Side-chain substitutions in an antibody Fv modeled against an Hpt domain

A binder for this site on the Hpt domain protein from Planctomycetota must cope with a chemically mixed, mostly helical surface. Methionines offer flexible, nonpolar side chains, but they lie among arginines and acidic residues whose charges are costly to bury without a partner. All structures here are models, and each verdict on binding is a prediction calculated from the modeled interface, not a measurement.

Target: MTSTTTTNSSIIDYDELIDRMMGSAAMASRMLKRFVETARVDCDDLESTVRLGDKSTLSSLAHRHKGTARTMAMPRVAEVAAELERRAHSDSTSELLGLVDELRQLHGEVSRIEEIGLSNLPCNQGREE

Starting Fv: VH: EVQLVESGGGLVQPGGSLRLSCAASGFISERDSVHWVRQAPGKGLEWVGLIYLRDGTAIYDPKFQDRATISADNSKNTAYLQMNSLRAEDTAVYYCARGPYVNLEYWGQGTLVTVSS VL: DIQMTQSPSSLSASVGDRVTITCRASRDIAFNLNWYQQKPGKAPKVLIYYTEFLAEGVPSRFSGSGSGTDYTLTISSLQPEDFATYYCLQSDDDDSTFGQGTKVEIK

Structure prediction before any mutation:
């Protein structure tokens, strides 16, 4: 009696993403590809900004990343970006770099989902445009 | 198919209140939000706030936060805007708009509120 | 609190002209920018979602682009029905702000 569906571990909320993309799986897939293509550069920019100690720029970059993640229905990514934004002025470099590392690991998961394709995930089987 | 009708506009005295309704018909998604947008005569659009229908969370432009309340009754497919402490500059056509999250896909035709002594 | 600066505030153009309208945000809004069209006496209607995605039924002469703080609506060949006022709306972090509008008038 084992479930064949994995729903609660998804880094992307597919139902929310499809709704945000006005019901278009094609739009969702194009937006996901854009997000993945820019993720490494975004994380590199966050890391270098942390190392430079530019707290104002760090907060702004984290805010942008949070916004993009919310649009893509990626609540865990958005949460880490929000923590980075909130803690930008108070935390040590070491603590902030830890948040950037967490973000990189989440982006690794997102990249694998993009390679598989949103409609091919077990929790999304049977949903077609 | 989705249709939105605003009501509750009219003449209001300064210092008074408005209570507007936005009634929806057609296919209604529980993931929709309802937005209130106003437009003073001859002016541009101004976002007042939204309510997420799924959980009732409301978000406001800061300039309205102290005197505006957005609510919804999902059993009637109706959202509401209450605004207090009205001033002449609150004279506007008030639109409701609806769509998933932050997308204003469907719009009503608006209801005019005039604040005049 | 994000400020949106839309330009120009008005323009005159002829049928067939290419028209470009810009919006600049006071901070990065991460593609969370929609475009709306409003004709006199009518409610607005959506043209473009998330910088570049045309709403259903919107003609392909409309296009959107941009990133960061700078966003553009283009009408490649203006038609008689396109004389209207255009608004951008940023919705980063759910807190939405309209630009002040661009009135496109017949020359």
């Amino acid at each position: 009696m084992t479930s064949t569906t994995t729903t609660n571990s998804s880094i992307i909320d597919y139902d929310e993403l499809i709704d945000r993309m006005m019901g278009s799986a094609a739009m969702a897939s194009r937006m996901l590809k854009r997000f993945v293509e820019t993720a490494r550069v975004d994380c590199d920019d966050l890391e270098s900004t942390v190392r430079l100690g530019d707290k104002s720029t760090l907060s702004s970059l984290a805010h942008r990343h949070k916004g993009t993640a919310r649009t893509m229905a990626m609540p865990r990514v958005a949460e880490v970006a929000a923590e980075l934004e909130r803690r930008a002025h108070s935390d040590s470099t070491s603590e902030l770099l830890g948040l950037v590392d967490e973000l990189r690991q989440l982006h690794g998961e997102v990249s694998r989902i993009e390679e598989i394709g949103l409609s091919n995930l077990p929790c999304n089987q049977g949903r077609e445009e | 198919e989705v249709q939105l009708v605003e009501s509750g506009g009219g003449l209001v005295q300064p210092g008074g209140s408005l209570r507007l309704s936005c009634a929806a018909s057609g296919f209604i998604s529980e993931r929709d939000s309802v937005h209130w947008v106003r437009q003073a005569p001859g002016k541009g659009l101004e976002w007042v706030g939204l309510i997420y229908l799924r959980d009732g969370t409301a978000i406001y432009d800061p300039k309205f936060q102290d005197r505006a309340t957005i609510s919804a009754d999902n059993s009637k497919n109706t959202a509401y805007l209450q605004m207090n402490s009205l001033r002449a500059e609150d004279t506007a056509v008030y639109y409701c708009a609806r769509g998933p999250y932050v997308n204003l896909e469907y719009w009503g035709q608006g209801t005019l509120v005039t604040v005049s002594s | 609190d994000i400020q949106m600066t839309q330009s120009p505030s008005s323009l005159s153009a002829s049928v067939g002209d290419r028209v470009t309208i810009t919006c600049r945000a006071s901070r990065d809004i991460a593609f969370n920018l929609n475009w709306y069209q409003q004709k006199p006496g009518k409610a607005p209607k959506v043209l473009i979602y998330y910088t570049e995605f045309l709403a259903e039924g919107v003609p392909s002469r409309f296009s959107g682009s941009g990133s960061g703080t700078d966003y553009t609506l283009t009408i490649s060949s203006l038609q008689p029905e396109d004389f209207a006022t255009y608004y951008c709306l940023q919705s980063d972090d759910d807190d939405s702000t309209f630009g002040q509008g661009t009135k496109v008038e017949i020359k």

The prefixes H: and L: mark the binder's heavy and light chains, and unprefixed residues belong to the target. Numbering is sequential along each chain. Each mutant is built on and compared with the current lead, initially the starting Fv.

Mutant L:N32L/L:T51V/L:D93V outperforms the starting Fv in silico and becomes the current lead. In CDR-L1, L:Leu32 replaces a hydrogen bond to Thr71 with packing against it, while L:Val51 grazes Arg34. In CDR-L3, L:Val93 gives up a salt bridge to Arg70 and lies against Lys66 and Arg70. Meanwhile, H:Arg31 switches its salt bridge from Asp19 to Glu16, which H:Arg54 also engages. Added nonpolar contact may help, but no substitution can be credited alone.

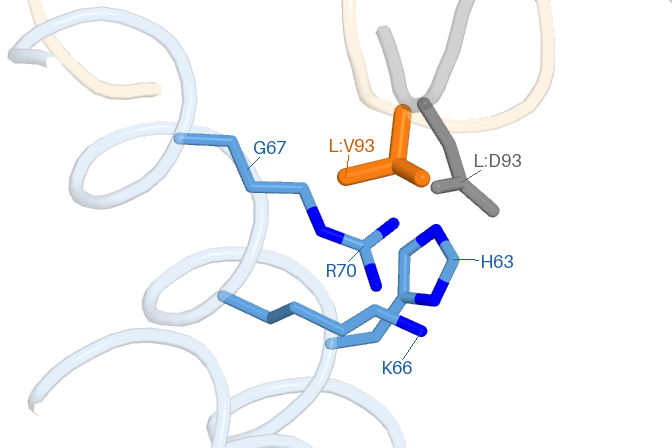
L:D93V beside His63, Lys66, Gly67 and Arg70, with the old side chain gray, the new one orange and target residues blue. Only one of the repeated predictions is pictured each time, with dashes for its possible hydrogen bonds; the discussion ignores those that don't recur across predictions.

Computed binding drops sharply for H:P100Y/L:F31Y/L:Y50Q, which cannot be placed reliably on the target. In the current lead, H:Pro100 rests on Asp19 and Met22, and L:Phe31 on Met31, Arg34, Thr68 and Met72. L:Tyr50 covers Met21, Met27, Met31 and Thr71 and hydrogen-bonds to the Arg20 backbone. Glutamine probably cannot replace that ring among the methionines.

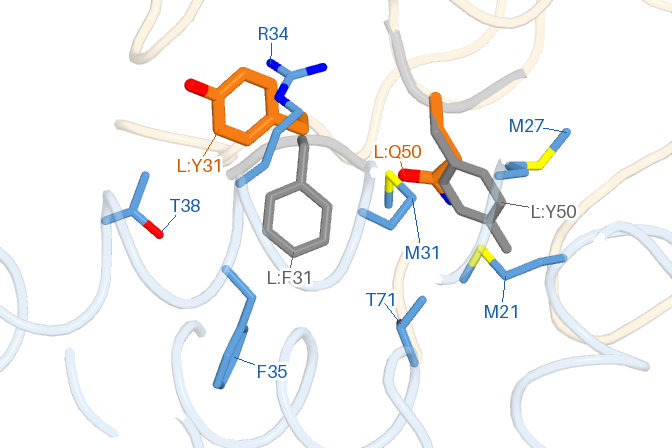
L:F31Y/L:Y50Q laid onto the earlier pose, with Met21, Met27, Met31, Arg34 and Thr71.

H:Y101L/L:Y49R/L:D94I also underperforms badly in silico, with no dependable pose. It removes the H:Tyr101 ring from Arg20 and Thr71 and puts a charge where framework L:Tyr49 meets Met22, either of which could be costly. L:Asp94 has only a glancing contact with His63 to lose.

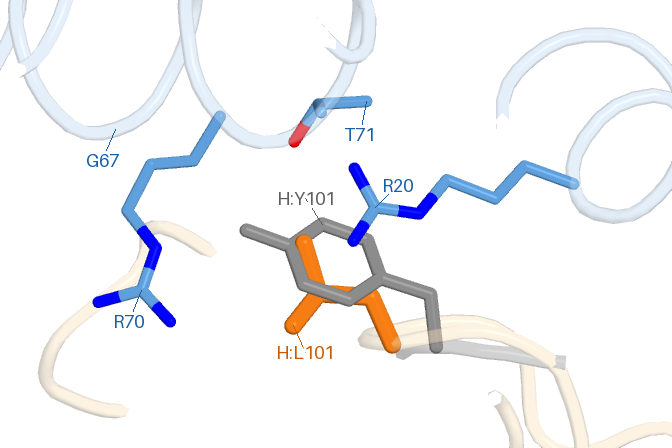
H:Y101L with Arg20, Gly67, Arg70 and Thr71.

With L:D28R/L:L32Y, computed binding goes down. L:Arg28 abandons the salt bridge to Arg64 and pairs with Asp42 and Asp45 instead. L:Tyr32 reaches Met31 and hydrogen-bonds to the Thr68 backbone, but L:Phe31 loses Thr68 and L:Tyr50 loses Thr71. The larger ring may gain its contacts at its neighbors' expense.

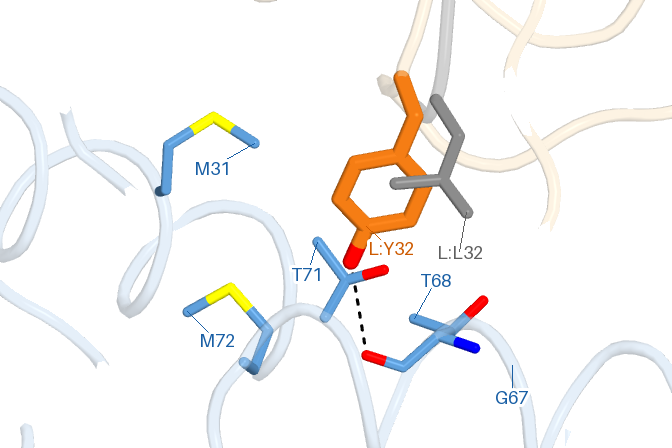
L:L32Y with Met31, Gly67, Thr68, Thr71 and Met72.

H:E30S/H:V34T/L:S91L raises computed binding and takes over as the current lead. None of these positions touches the target steadily before or after, and H:Asn103 even loses its hydrogen bond to the Arg20 backbone. The contacts do not explain the gain, though an effect on loop shape is possible.

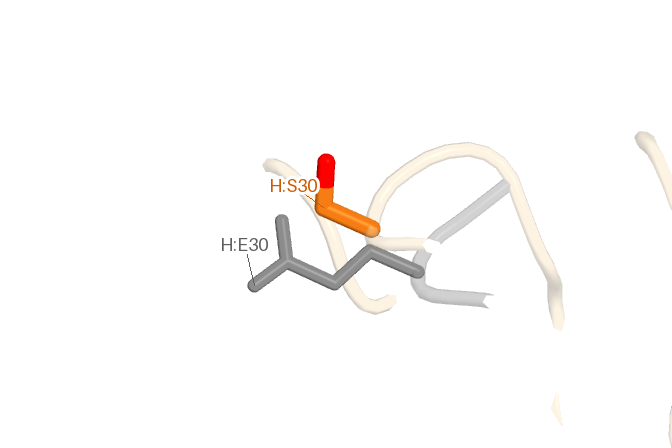
H:E30S, with no target residue close enough to be drawn.

Mutant H:Y101E/L:L32Y/L:V93Y underperforms by a wide margin in silico. H:Tyr101 spans Arg20, Arg70 and Thr71, whereas glutamate keeps only Arg20, forming a salt bridge but also approaching the like-charged Glu16. L:Tyr32 again reaches Met31, L:Tyr93 leans on Arg70, and L:Asp28 loses Arg64. The new ion pair appears to be poor compensation.

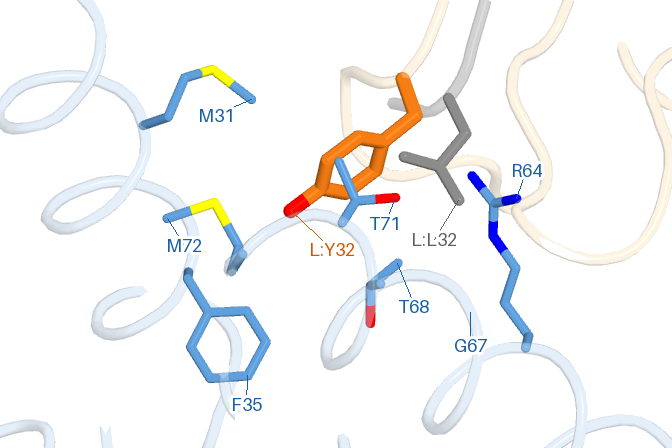
L:L32Y with Met31, Phe35, Arg64, Gly67, Thr68, Thr71 and Met72.

For H:R31L/L:F53W/L:D94G, computed binding falls steeply. H:Leu31 cannot keep the salt bridge to Glu16 and only brushes Asp19, suggesting that this acidic patch needs a cation. In CDR-L2, L:Trp53 retains the phenylalanine's contacts with Met27, Arg30 and Met31 and adds Ala26. L:Gly94 has no steady contact.

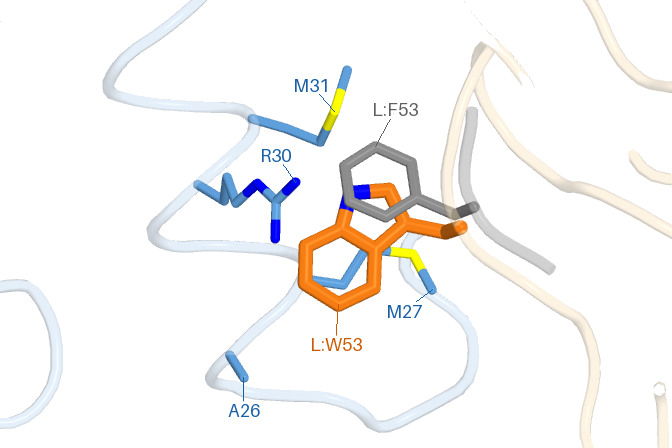
L:F53W with Ala26, Met27, Arg30 and Met31.

H:V102L/H:E105K outperforms the current lead in silico and replaces it. Both substitutions are in CDR-H3, where position 102 stays off the target and position 105 skims Met22 with either charge. L:Phe31 exchanges Arg34 for Thr71, so the benefit may be indirect; the substituted residues' own contacts do not account for it.

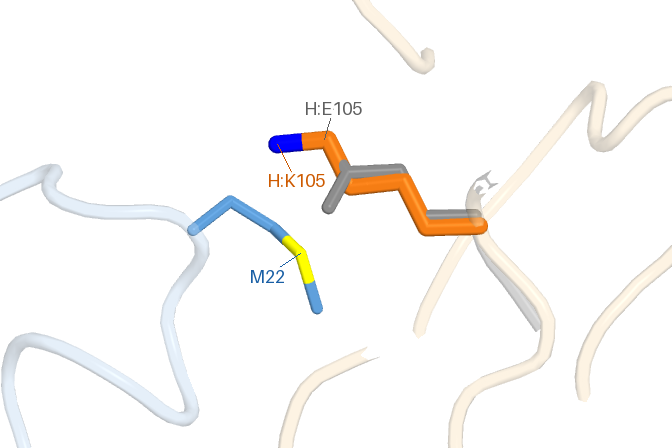
H:E105K beside Met22.

H:Y101F/H:L102I/L:V93D leaves computed binding about the same, and the current lead stays. H:Phe101 preserves the packing on Arg20, Arg70 and Thr71, which suggests that the ring matters more than the hydroxyl. H:Ile102 grazes Thr71, and L:Asp93 restores the salt bridge to Arg70 without a net gain for the mutant.

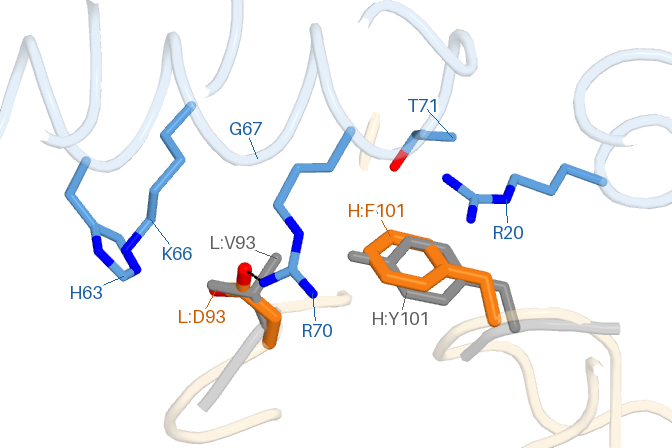
H:Y101F/L:V93D with Arg20, His63, Lys66, Gly67, Arg70 and Thr71.

Computed binding goes far down with H:P100D/L:D28V/L:F53Y. H:Asp100 keeps Met22 but loses Asp19, a poor neighbor for another carboxylate. L:Val28 forfeits the salt bridge to Arg64, and L:Tyr53 holds Met27 but not Arg30 or Met31. Any of these losses could contribute.

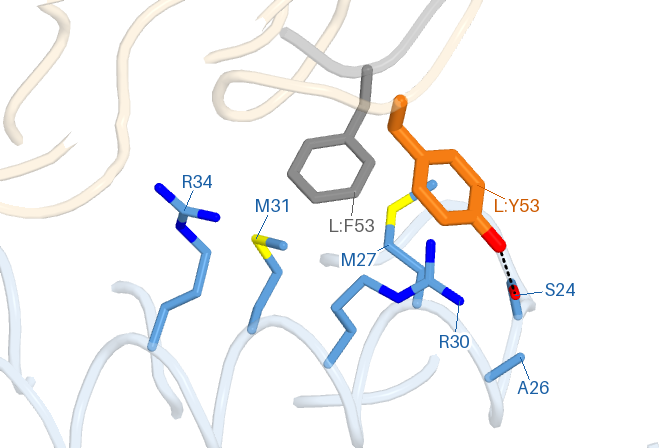
L:F53Y with Ser24, Ala26, Met27, Arg30, Met31 and Arg34.

H:P100E/L:L32G underperforms heavily in silico and yields no trustworthy pose. Glycine removes the side chain that covers Gly67, Thr68 and Thr71. Glutamate replaces a compact, rigid proline with a flexible acid that Asp19 would be expected to repel.

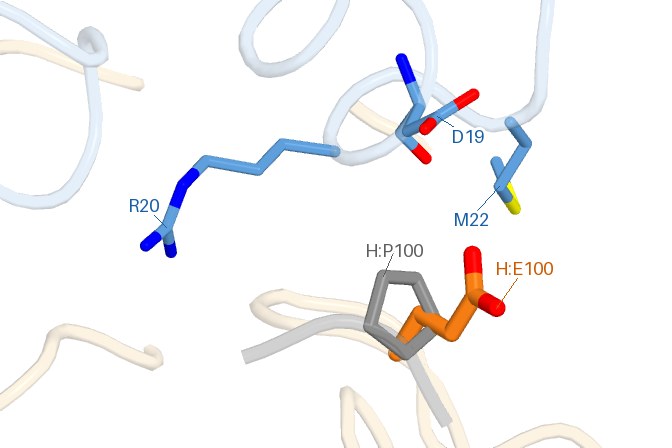
H:P100E with Asp19, Arg20 and Met22.

A large fall in computed binding accompanies H:R54H/H:Y101I/H:N103Y, whose position on the target is unresolved. In CDR-H2, the shorter, mostly neutral histidine is unlikely to maintain the salt bridge to Glu16. Isoleucine lacks the flat face that H:Tyr101 presents to two arginines, and tyrosine adds bulk where H:Asn103 meets Met22.

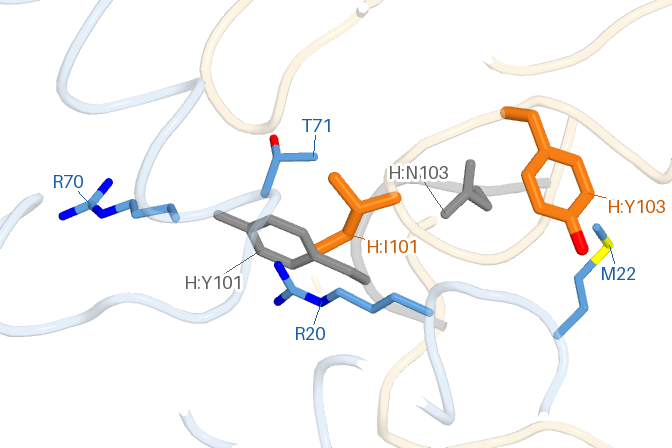
H:Y101I/H:N103Y with Arg20, Met22, Arg70 and Thr71.

Mutant H:N103E/L:Y50H/L:E52N performs far below the current lead in silico, again without a reliable pose. Histidine at L:50 is aromatic, but probably too small and polar for the methionine cluster. L:Asn52 removes the charge that pairs with Arg34, while H:Glu103 introduces one beside Met22.

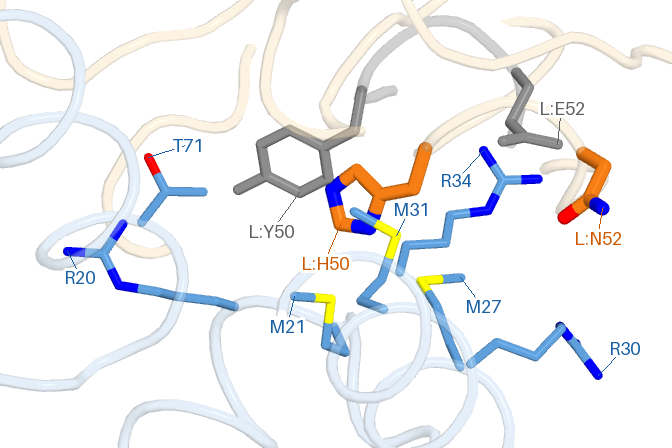
L:Y50H/L:E52N with Arg20, Met21, Met27, Arg30, Met31, Arg34 and Thr71.

L:D28T/L:D94G lowers computed binding greatly. L:Thr28 still lies against Arg64 but cannot form the salt bridge, and L:Gly94 gives up faint contacts with His63 and Lys66. Nearby, L:Phe31 loses Thr71 and L:Leu32 loses Thr68. The ion pair may anchor CDR-L1, although glycine could also loosen CDR-L3.

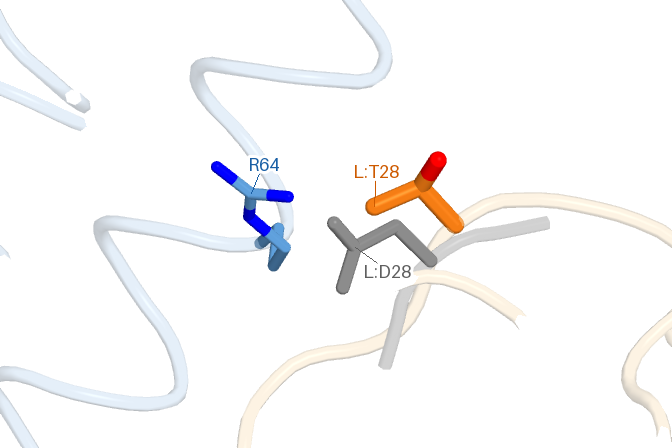
L:D28T beside Arg64.

H:N103R/H:K105R/L:L32V substantially underperforms in silico. H:Arg103 keeps Met22 and adds a hydrogen bond to the Arg20 backbone, while H:Arg105 leaves the target. The shorter L:Val32 retains Thr71 but misses Gly67 and Thr68, and both H:Arg31 and H:Pro100 lose Asp19. The lost packing seems to outweigh the new bond.

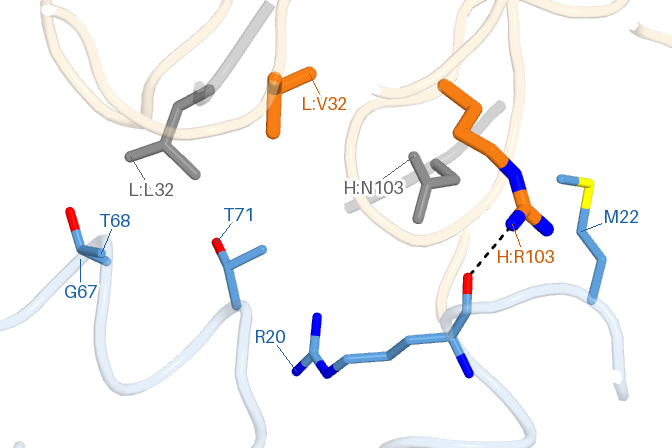
H:N103R/L:L32V with Arg20, Met22, Gly67, Thr68 and Thr71.

Under H:R31Y/L:F31V/L:D94T, computed binding is much reduced. H:Tyr31 touches Glu16 and Asp19 but offers them no charge. L:Val31 keeps Met31, Thr68 and Thr71 without reaching Met72, and L:Thr94 just brushes His63. Proximity alone seems unable to replace the salt bridge or the larger nonpolar surface.

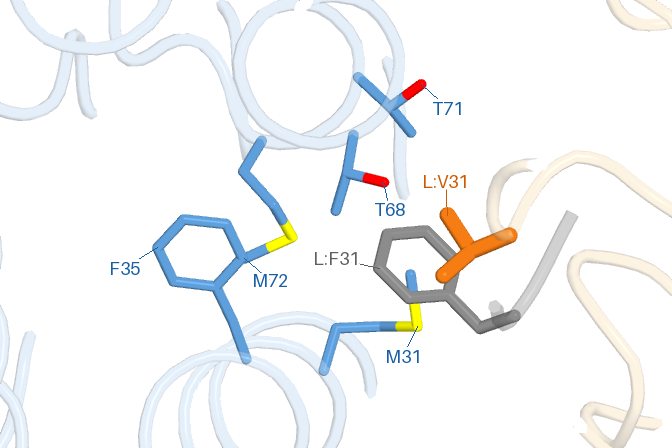
L:F31V with Met31, Phe35, Thr68, Thr71 and Met72.

H:R31D/L:A30E/L:Y50R underperforms severely in silico and has no credible pose. Aspartate would face Glu16 and Asp19 with a like charge, and arginine at L:50 would bring a charge among the methionines. Glutamate in place of L:Ala30 could in principle pair with Arg64, but its own effect cannot be separated.

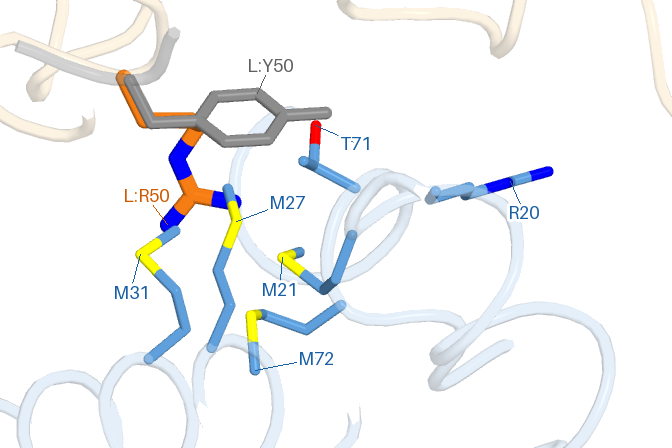
L:Y50R laid onto the earlier pose, with Arg20, Met21, Met27, Met31, Thr71 and Met72.

The best design overall is H:E30S/H:V34T/H:V102L/H:E105K/L:N32L/L:T51V/L:S91L/L:D93V. It far outperforms the starting Fv in silico, and its interface is modeled with confidence.

Final Fv: VH: EVQLVESGGGLVQPGGSLRLSCAASGFISSRDSTHWVRQAPGKGLEWVGLIYLRDGTAIYDPKFQDRATISADNSKNTAYLQMNSLRAEDTAVYYCARGPYLNLKYWGQGTLVTVSS VL: DIQMTQSPSSLSASVGDRVTITCRASRDIAFLLNWYQQKPGKAPKVLIYYVEFLAEGVPSRFSGSGSGTDYTLTISSLQPEDFATYYCLQLDVDDSTFGQGTKVEIK

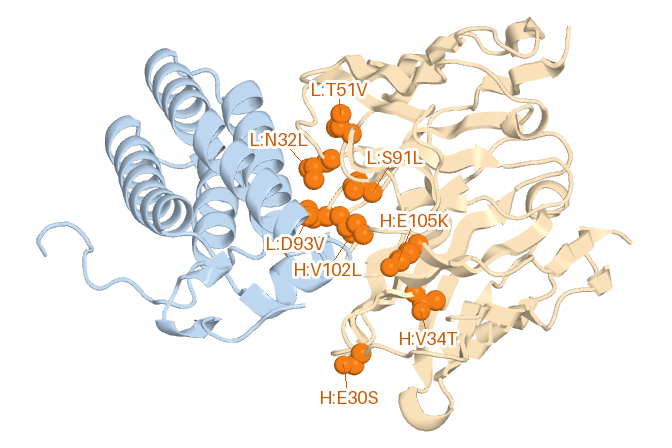
The final complex, with the target pale blue, the binder pale orange and side chains that differ from the start as orange spheres.

Because substitutions always come in groups, preferences at single positions are inferences. The predictions favor an aromatic core, with L:Tyr50, L:Phe31 and L:Phe53 covering Met21, Met27, Met31 and Met72, and tyrosine or phenylalanine at H:101 against Arg20, Arg70 and Thr71. Leucine at L:32 suits the surface formed by Gly67, Thr68 and Thr71, where mutants carrying glycine, valine or tyrosine all do worse. H:Pro100, H:Asn103 and L:Tyr49 surround Met22.

Around this core, the predictions favor complementary charges: H:Arg31 and H:Arg54 toward Glu16, L:Asp28 toward Arg64, and L:Glu52 toward Arg34. L:93 appears to accept valine or aspartate, whereas L:Asp94 is best kept despite its slight contact, since every mutant replacing it fares poorly. The changes to avoid are removing those salt bridges, placing acids at H:31 or H:100 near Asp19, and making the core rings smaller or more polar. The gains in computed binding come from mutants that leave these anchors in place and mostly alter peripheral or noncontacting positions.